# A minibinder against a bacterial DUF2853 domain-containing protein

Target, the DUF2853 domain-containing protein: MGKRDELIAQYADDLKNKCGMTPDMDLLTKVTIGCGPAIYNADASTVAGSQPAELETVKENFLIKKLGLKDGPELMDAIHSVIETYGKSERNKYRAVVYYMLTKHFGKESVYN

Starting binder: SFTEREFRALAEFLRDISKDTPPGRIVMRNFAKMSRAEQEEYLRLVVDDFPEDMRERKRRYGIKIKQ

A model of the two together, with the target as the first chain:
């Protein structure tokens, strides 16, 4: 059992208990692997939902680049919806959880095949 | 602990996989501030938990991956 598996368990708990979702553990694992070594770094592993620049980065580097989505208003709308679901006051919004929820929102699970 | 050659190879690997994203740039900034002992601990996590990313680098750099 490595550190990554411990983090995945925390992410699954957040999805279930804070986001109201039944986690697909295979997808969550793949999303977490896709985040890379950033998961071990407190600053890099979380998304500051109150910072517009952080949310633009999620749009550009994840939704557009990784998921291959076309830019449009629905991208930021989805990001805001995910942040609201997680809870605006939650300080530890994990990047892997945010990315998981966005992947489900846009039906882009096949990117992780 | 890593040999000096292994350490340099793993640090270069971390830079390579981190360079194209804002989270990766944060990783590299924070890594540079770590003590050598902290850097080795961080690299151990990377090697142990990300074997798929290490497959090509293992061949190229001769780095042992924990079983």
């Amino acid at each position: 059992m490595g550190k990554r598996d411990e983090l995945i368990a925390q992410y699954a708990d957040d999805l279930k208990n804070k986001c109201g979702m039944t986690p697909d553990m295979d997808l969550l694992t793949k999303v977490t692997i896709g985040c890379g070594p950033a998961i071990y770094n407190a600053d890099a592993s979380t998304v500051a939902g109150s910072q517009p620049a952080e949310l633009e980065t999620v749009k550009e580097n994840f939704l557009i680049k990784k998921l291959g989505l076309k830019d449009g208003p629905e991208l930021m709308d989805a990001i805001h919806s995910v942040i609201e679901t997680y809870g605006k006051s939650e300080r530890n919004k994990y990047r892997a959880v945010v990315y998981y929820m966005l992947t489900k929102h846009f039906g882009k699970e096949s990117v992780y095949n | 602990s890593f040999t000096e050659r292994e350490f340099r190879a793993l640090a270069e690997f971390l830079r390579d996989i981190s360079k194209d994203t804002p989270p990766g740039r944060i990783v590299m900034r924070n890594f540079a501030k770590m003590s050598r002992a902290e850097q080795e601990e961080y690299l151990r996590l990377v090697v142990d938990d990300f074997p798929e990313d290490m497959r090509e680098r293992k061949r190229r750099y001769g780095i042992k991956i924990k079983q």

All structures and binding outcomes here are computed, and none has been checked by experiment.

## The binder's second helix

Round 1. What happens when the starting binder takes two mutations in helix 2, I26→H and V27→F?

Prediction: Computed binding goes down sharply. I26 lay against target D43 and A44, and V27 against target A38, but the variant cannot be placed reliably. The rings may be too bulky here.

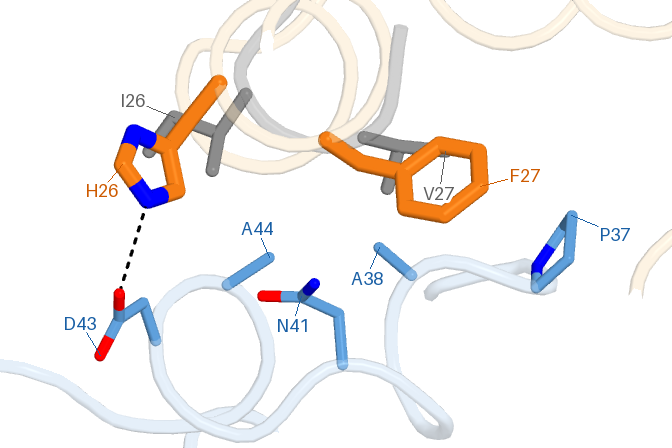
I26→H and V27→F near target A38, D43 and A44, with old side chains gray, new ones orange and target residues blue. Dashes in these pictures mark polar contacts in a single prediction; the text follows the consensus of the predictions, so the two can differ.

Round 2. How about I26→W with V27→L?

Prediction: The pair is predicted to be very damaging. The original packing on target A38, D43 and A44 gives way to an uncertain arrangement, and this round alone cannot divide the blame.

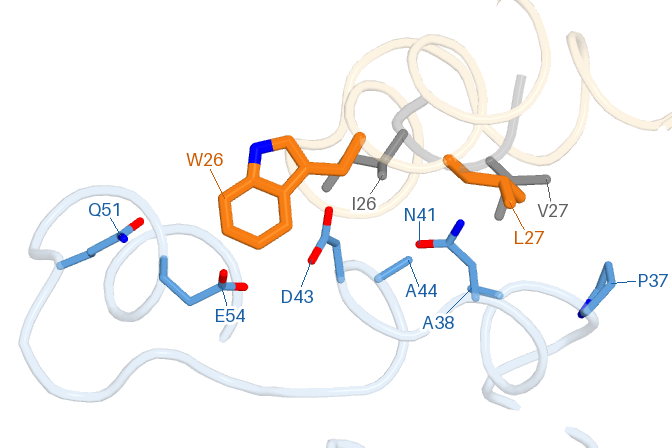
I26→W and V27→L near target A38, N41, D43 and A44.

Round 3. What does P23→E do, earlier in the same helix?

Prediction: It is predicted to be neutral. Proline touched target R95; glutamate adds a salt bridge to it and reaches target A38 and A44. The cost of pulling charges from water may cancel the gain.

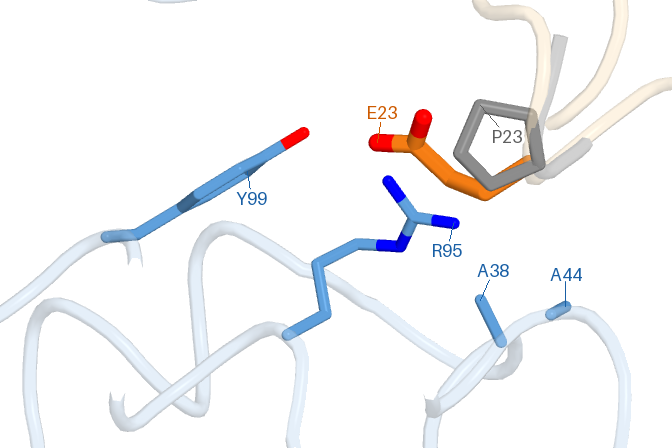
P23→E with target A38, A44, R95 and Y99.

Round 4. Does I26→M change anything?

Prediction: Computed binding holds steady. Methionine, flexible and hydrophobic, rests on target D43 and A44 as isoleucine did.

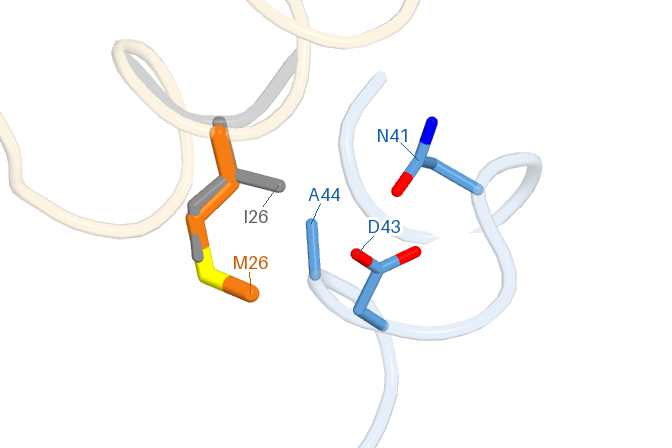
I26→M beside target N41, D43 and A44.

Round 5. And I26→W by itself?

Prediction: This variant is less likely to bind, by the model. Where isoleucine met target D43 and A44, tryptophan yields no dependable pose. Together, these rounds suggest that position 26 accepts a nonaromatic chain more readily than a ring.

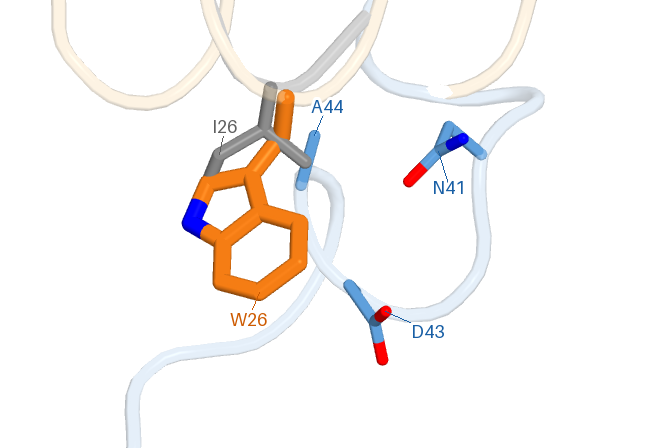
I26→W beside target N41, D43 and A44.

Round 6. What follows from P22→E with V27→A?

Prediction: The pair is predicted to be tolerated, without gain. E22 keeps proline's contact with target T57 but loses N61, while A27 keeps target A38 and adds N41. Binder D49 shifts its packing from target R4 to G2, and binder E52 gains a salt bridge to target R4 and contact with I33. These changes may offset one another.

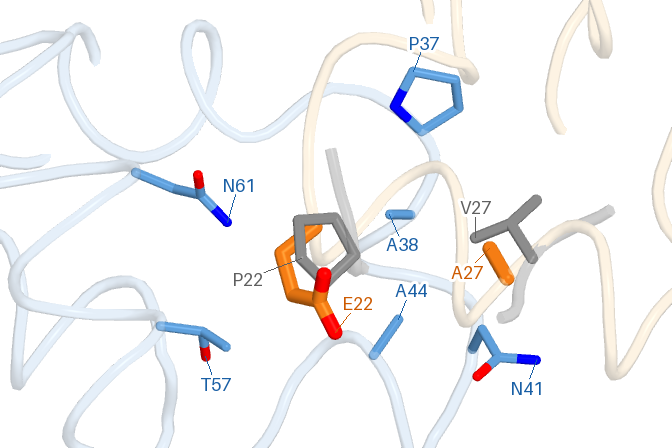
V27→A and P22→E with target A38, N41, T57 and N61.

## Helices 2 and 3 around target P37 to N41

Round 7. The start is still the running best. What if it takes P22→G in helix 2 and L45→N in helix 3?

Prediction: Computed binding goes down. P22 had touched target T57 and N61, and L45 target K3 and Y40; now the docking is uncertain. Glycine might loosen the beginning of helix 2, though this pair does not isolate it.

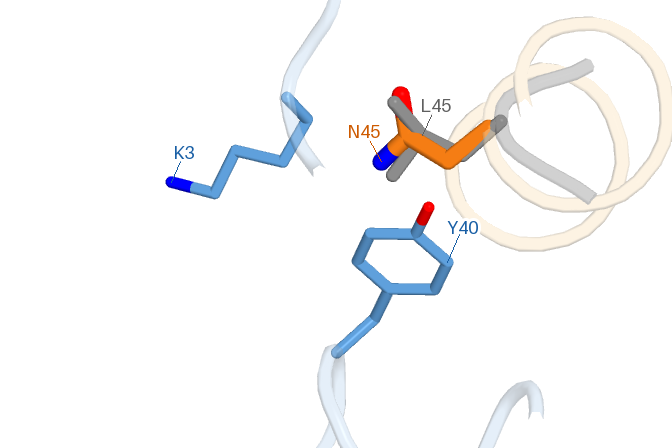
L45→N beside target K3 and Y40.

Round 8. How does V27→L fare alongside Y42→I in helix 3?

Prediction: The pair is predicted to be beneficial and becomes the running best. Valine reached only target A38, whereas leucine spans P37, A38 and N41. I42 stays on target Y40 but gives up tyrosine's hydrogen bond to the target P37 backbone. Leucine's wider reach may help, but neither mutation is isolated, and leucine did not rescue W26 in round 2.

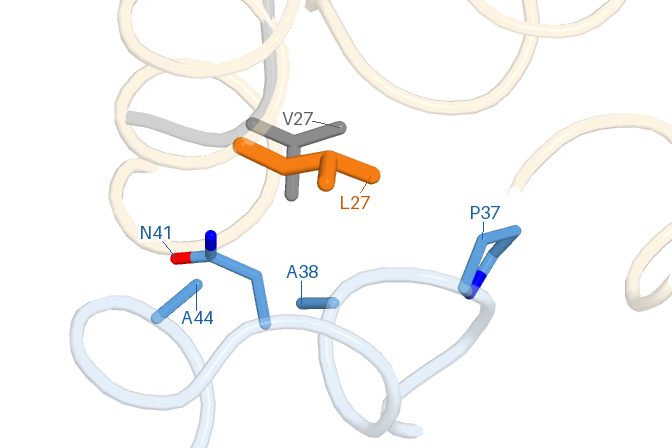
V27→L among target P37, A38, N41 and A44.

Round 9. What if both positions become valine, through L27→V and I42→V?

Prediction: The model makes binding far less likely. V27 retreats to target A38, and V42 no longer holds target Y40. Binder P22 also loses target N61, and binder I26 and N30 lose target D43. Shortening both chains seems to unsettle their neighbors.

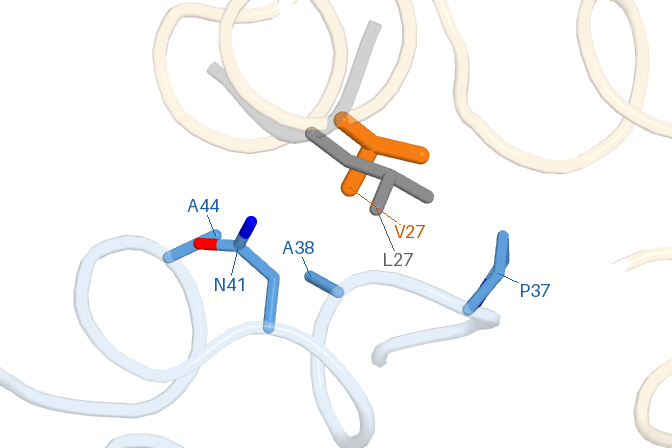
L27→V among target P37, A38, N41 and A44.

## Helix 4, the loops and position 27

Round 10. Does R60→Q in helix 4 matter?

Prediction: It is predicted to be harmless, with no advantage. Neither side chain makes lasting contact with the target.

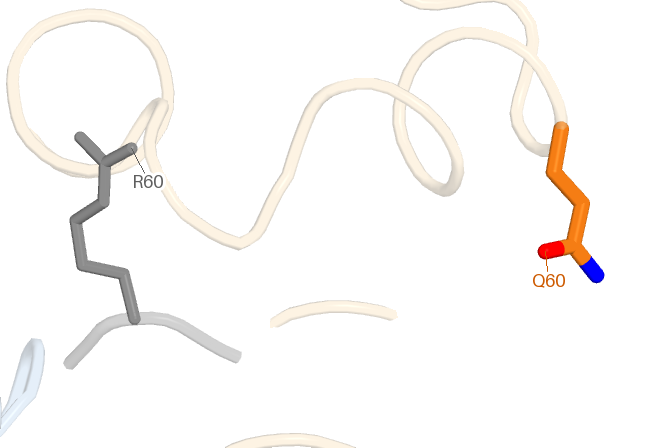
R60→Q, with the old binder overlaid on the new pose and no target residue near enough to draw.

Round 11. What about L27→S together with the loop mutation I63→M?

Prediction: This is predicted to be strongly deleterious. L27 covered target P37, A38 and N41, I63 had no stable partner, and the variant finds no trustworthy placement. Trading leucine for a small polar residue is the likelier cause, although M63 is never tested alone.

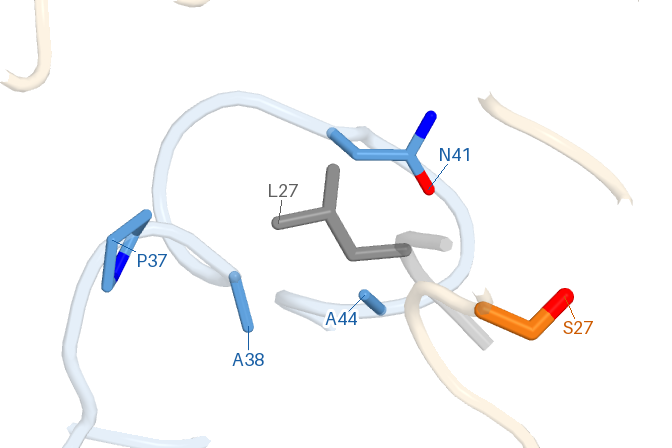
L27→S overlaid on the earlier design's pose, near target P37, A38, N41 and A44.

Round 12. What comes of D20→W, in the loop before helix 2?

Prediction: Computed binding is about the same. Tryptophan, like aspartate, only grazes target K65, so its large surface apparently goes unused.

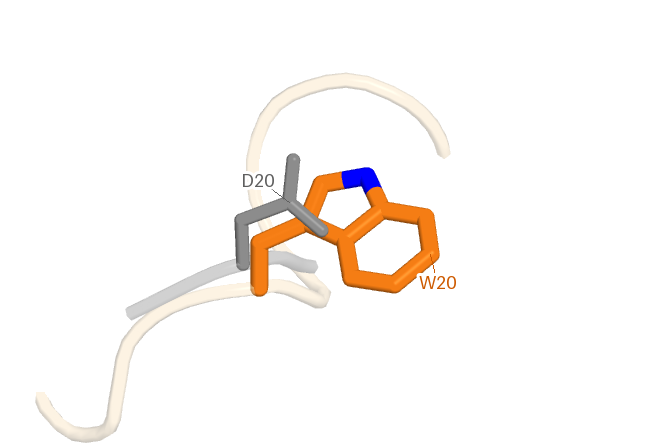
D20→W, with no target residue near enough to draw.

Round 13. And next door, T21→Y?

Prediction: By the model, binding is about as likely as before, and threonine stays. It had no regular partner, while tyrosine leans on target C35 and hydrogen-bonds to its backbone. The contacts do not explain why this brings no gain.

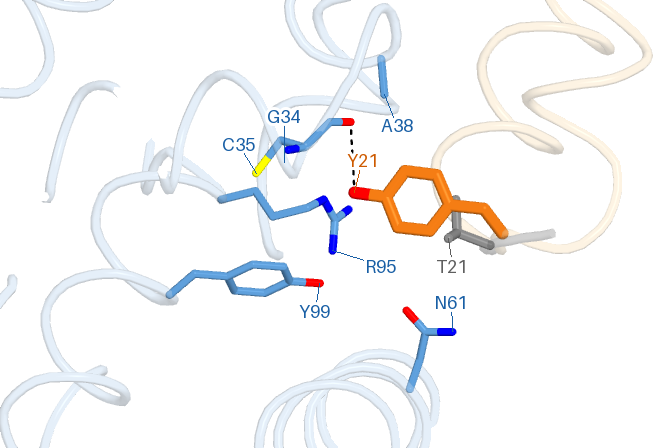
T21→Y with target G34, C35, A38, N61, R95 and Y99.

Round 14. How does R60→K, which keeps the charge, compare?

Prediction: It is predicted to be neutral and is not kept. Lysine, like arginine and glutamine, has no consistent hold on the target.

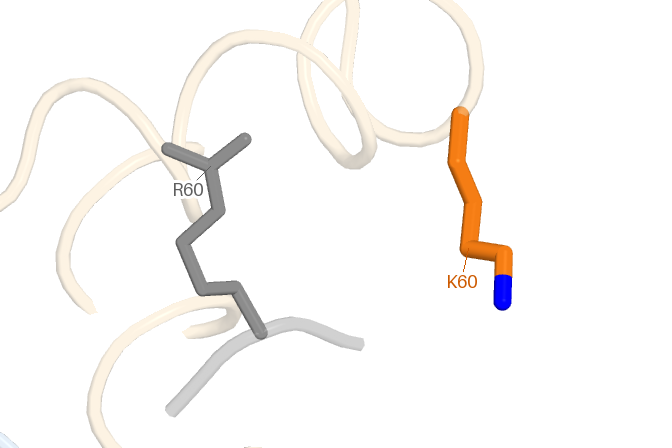
R60→K, with the old binder overlaid on the new pose and no target residue in drawing range.

## Helices 3 and 4 near target K3 and P37

Round 15. What does L45→N do alone, on the running best from round 8?

Prediction: Computed binding goes up, and N45 is carried forward. Asparagine touches target K3 and Y40 as leucine did, and binder V46 now reaches Y40 too. A polar amide may suit the neighborhood of a lysine better. This points toward P22→G as the trouble in round 7, though the background differs.

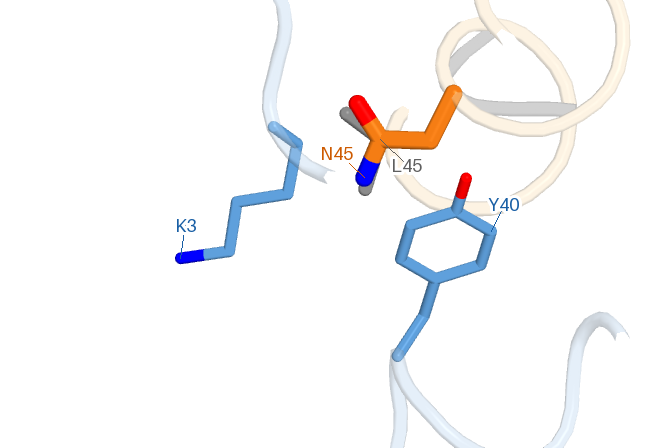
L45→N beside target K3 and Y40.

Round 16. What is the effect of D53→I in helix 4?

Prediction: It is predicted to be highly advantageous, giving a new running best. Aspartate had no settled contact, but isoleucine sits against target P37, plausibly burying more of its nonpolar ring. Binder I42 renews its contact with target Y40, and binder D49 trades its packing and hydrogen bonds with target R4 for contact with G2 and a hydrogen bond to the K3 backbone.

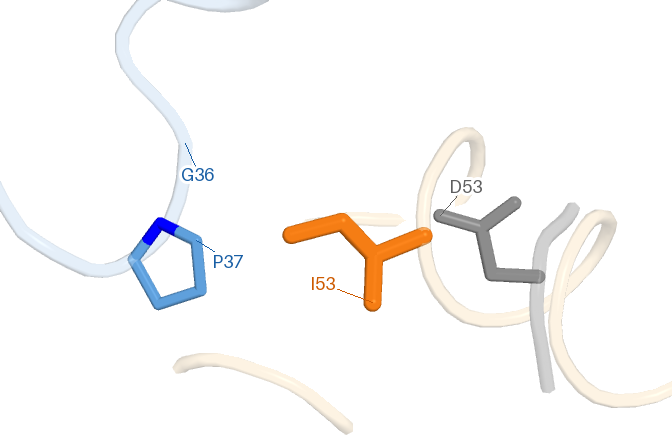
D53→I beside target G36 and P37.

## Target P37 and the polar residues around it

Round 17. Back in helix 2, what does N30→T do?

Prediction: It is predicted to be harmful. Asparagine hydrogen-bonds to target N41 and D43, while threonine merely touches N41, and binder I42 loses target Y40. The shorter side chain probably cannot span both partners.

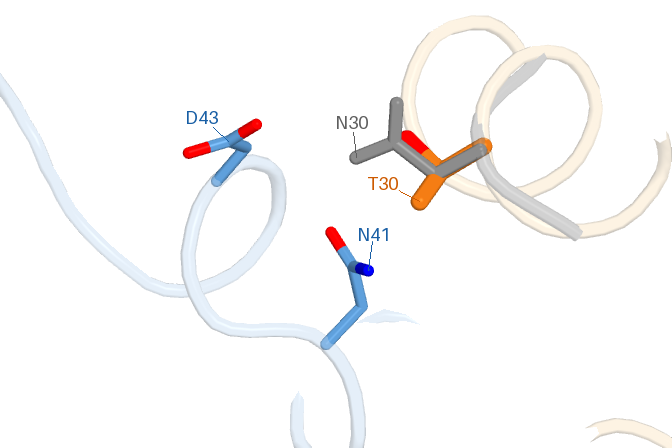
N30→T beside target N41 and D43.

Round 18. How do L14→E in helix 1 and I53→L fare together?

Prediction: The variant is less likely to bind, by the model. L53 retains isoleucine's contact with target P37, but E14 only brushes the proline that L14 pressed against. A charge beside that ring is the suspected cause, though the changed shape at 53 could contribute.

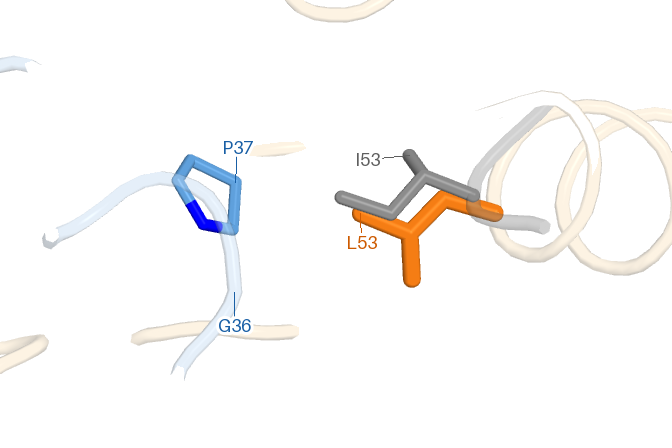
I53→L beside target G36 and P37.

Round 19. What happens with N30→D and, in helix 4, E52→R?

Prediction: Computed binding falls steeply. D30 still hydrogen-bonds to target N41, but its negative charge now lies near target D43, formerly a bonding partner. R52 loses glutamate's salt bridge to target R4 and most of its contact with I33. Binder D49 leaves target G2 and bonds to R4 and Y40, while binder I42 and V46 come off that tyrosine. Mismatched charge at either mutated position could be responsible.

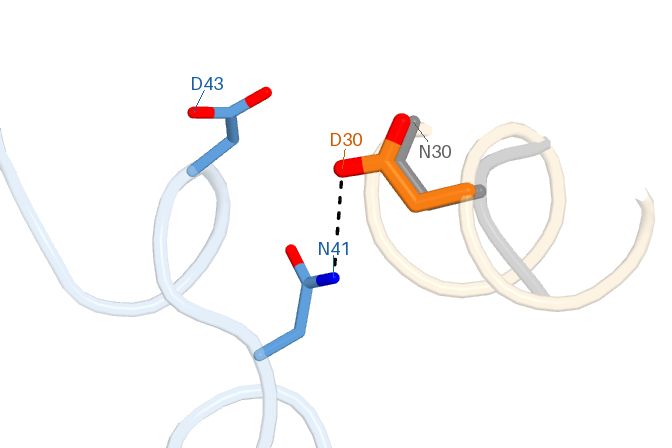
N30→D beside target N41 and D43.

## The whole interface

The best design overall comes from round 16. It carries V27→L, Y42→I, L45→N and D53→I, has a confidently modelled interface, and is predicted to be far more likely to bind than the start.

Final binder: SFTEREFRALAEFLRDISKDTPPGRILMRNFAKMSRAEQEEILRNVVDDFPEIMRERKRRYGIKIKQ

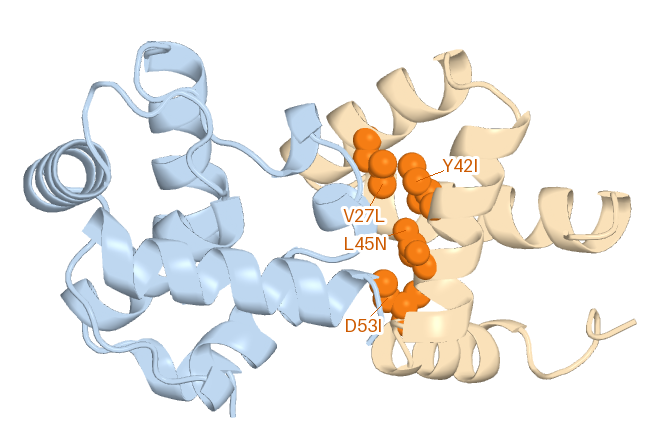
The final complex, with the target pale blue, the binder pale orange and side chains that differ from the start as orange spheres.

The predictions favor hydrophobic cover over the target's stretch from G36 to Y40. Binder L14, I17, L27, V46 and I53 surround target P37, while binder I42, V46 and F50 meet target Y40. I17, V46 and F50 are never varied, so their importance is inferred from contacts alone. Leucine at 27 and isoleucine at 42 are favored as a pair, and position 26 accepts isoleucine or methionine.

Around this patch, the predictions favor matched polar groups: a neutral amide at binder 30 for target N41 and D43, asparagine at binder 45 beside target K3, and probably an acid at binder 52 facing target R4. They disfavor rings at 26 and threonine at 30. On the weaker evidence of paired mutations, they also disfavor glycine at 22, serine at 27, valine at both 27 and 42, an acid at 14 or 30, and arginine at 52. The mutations tried at binder 20, 21, 23 and 60 leave computed binding about unchanged, even where they add contacts.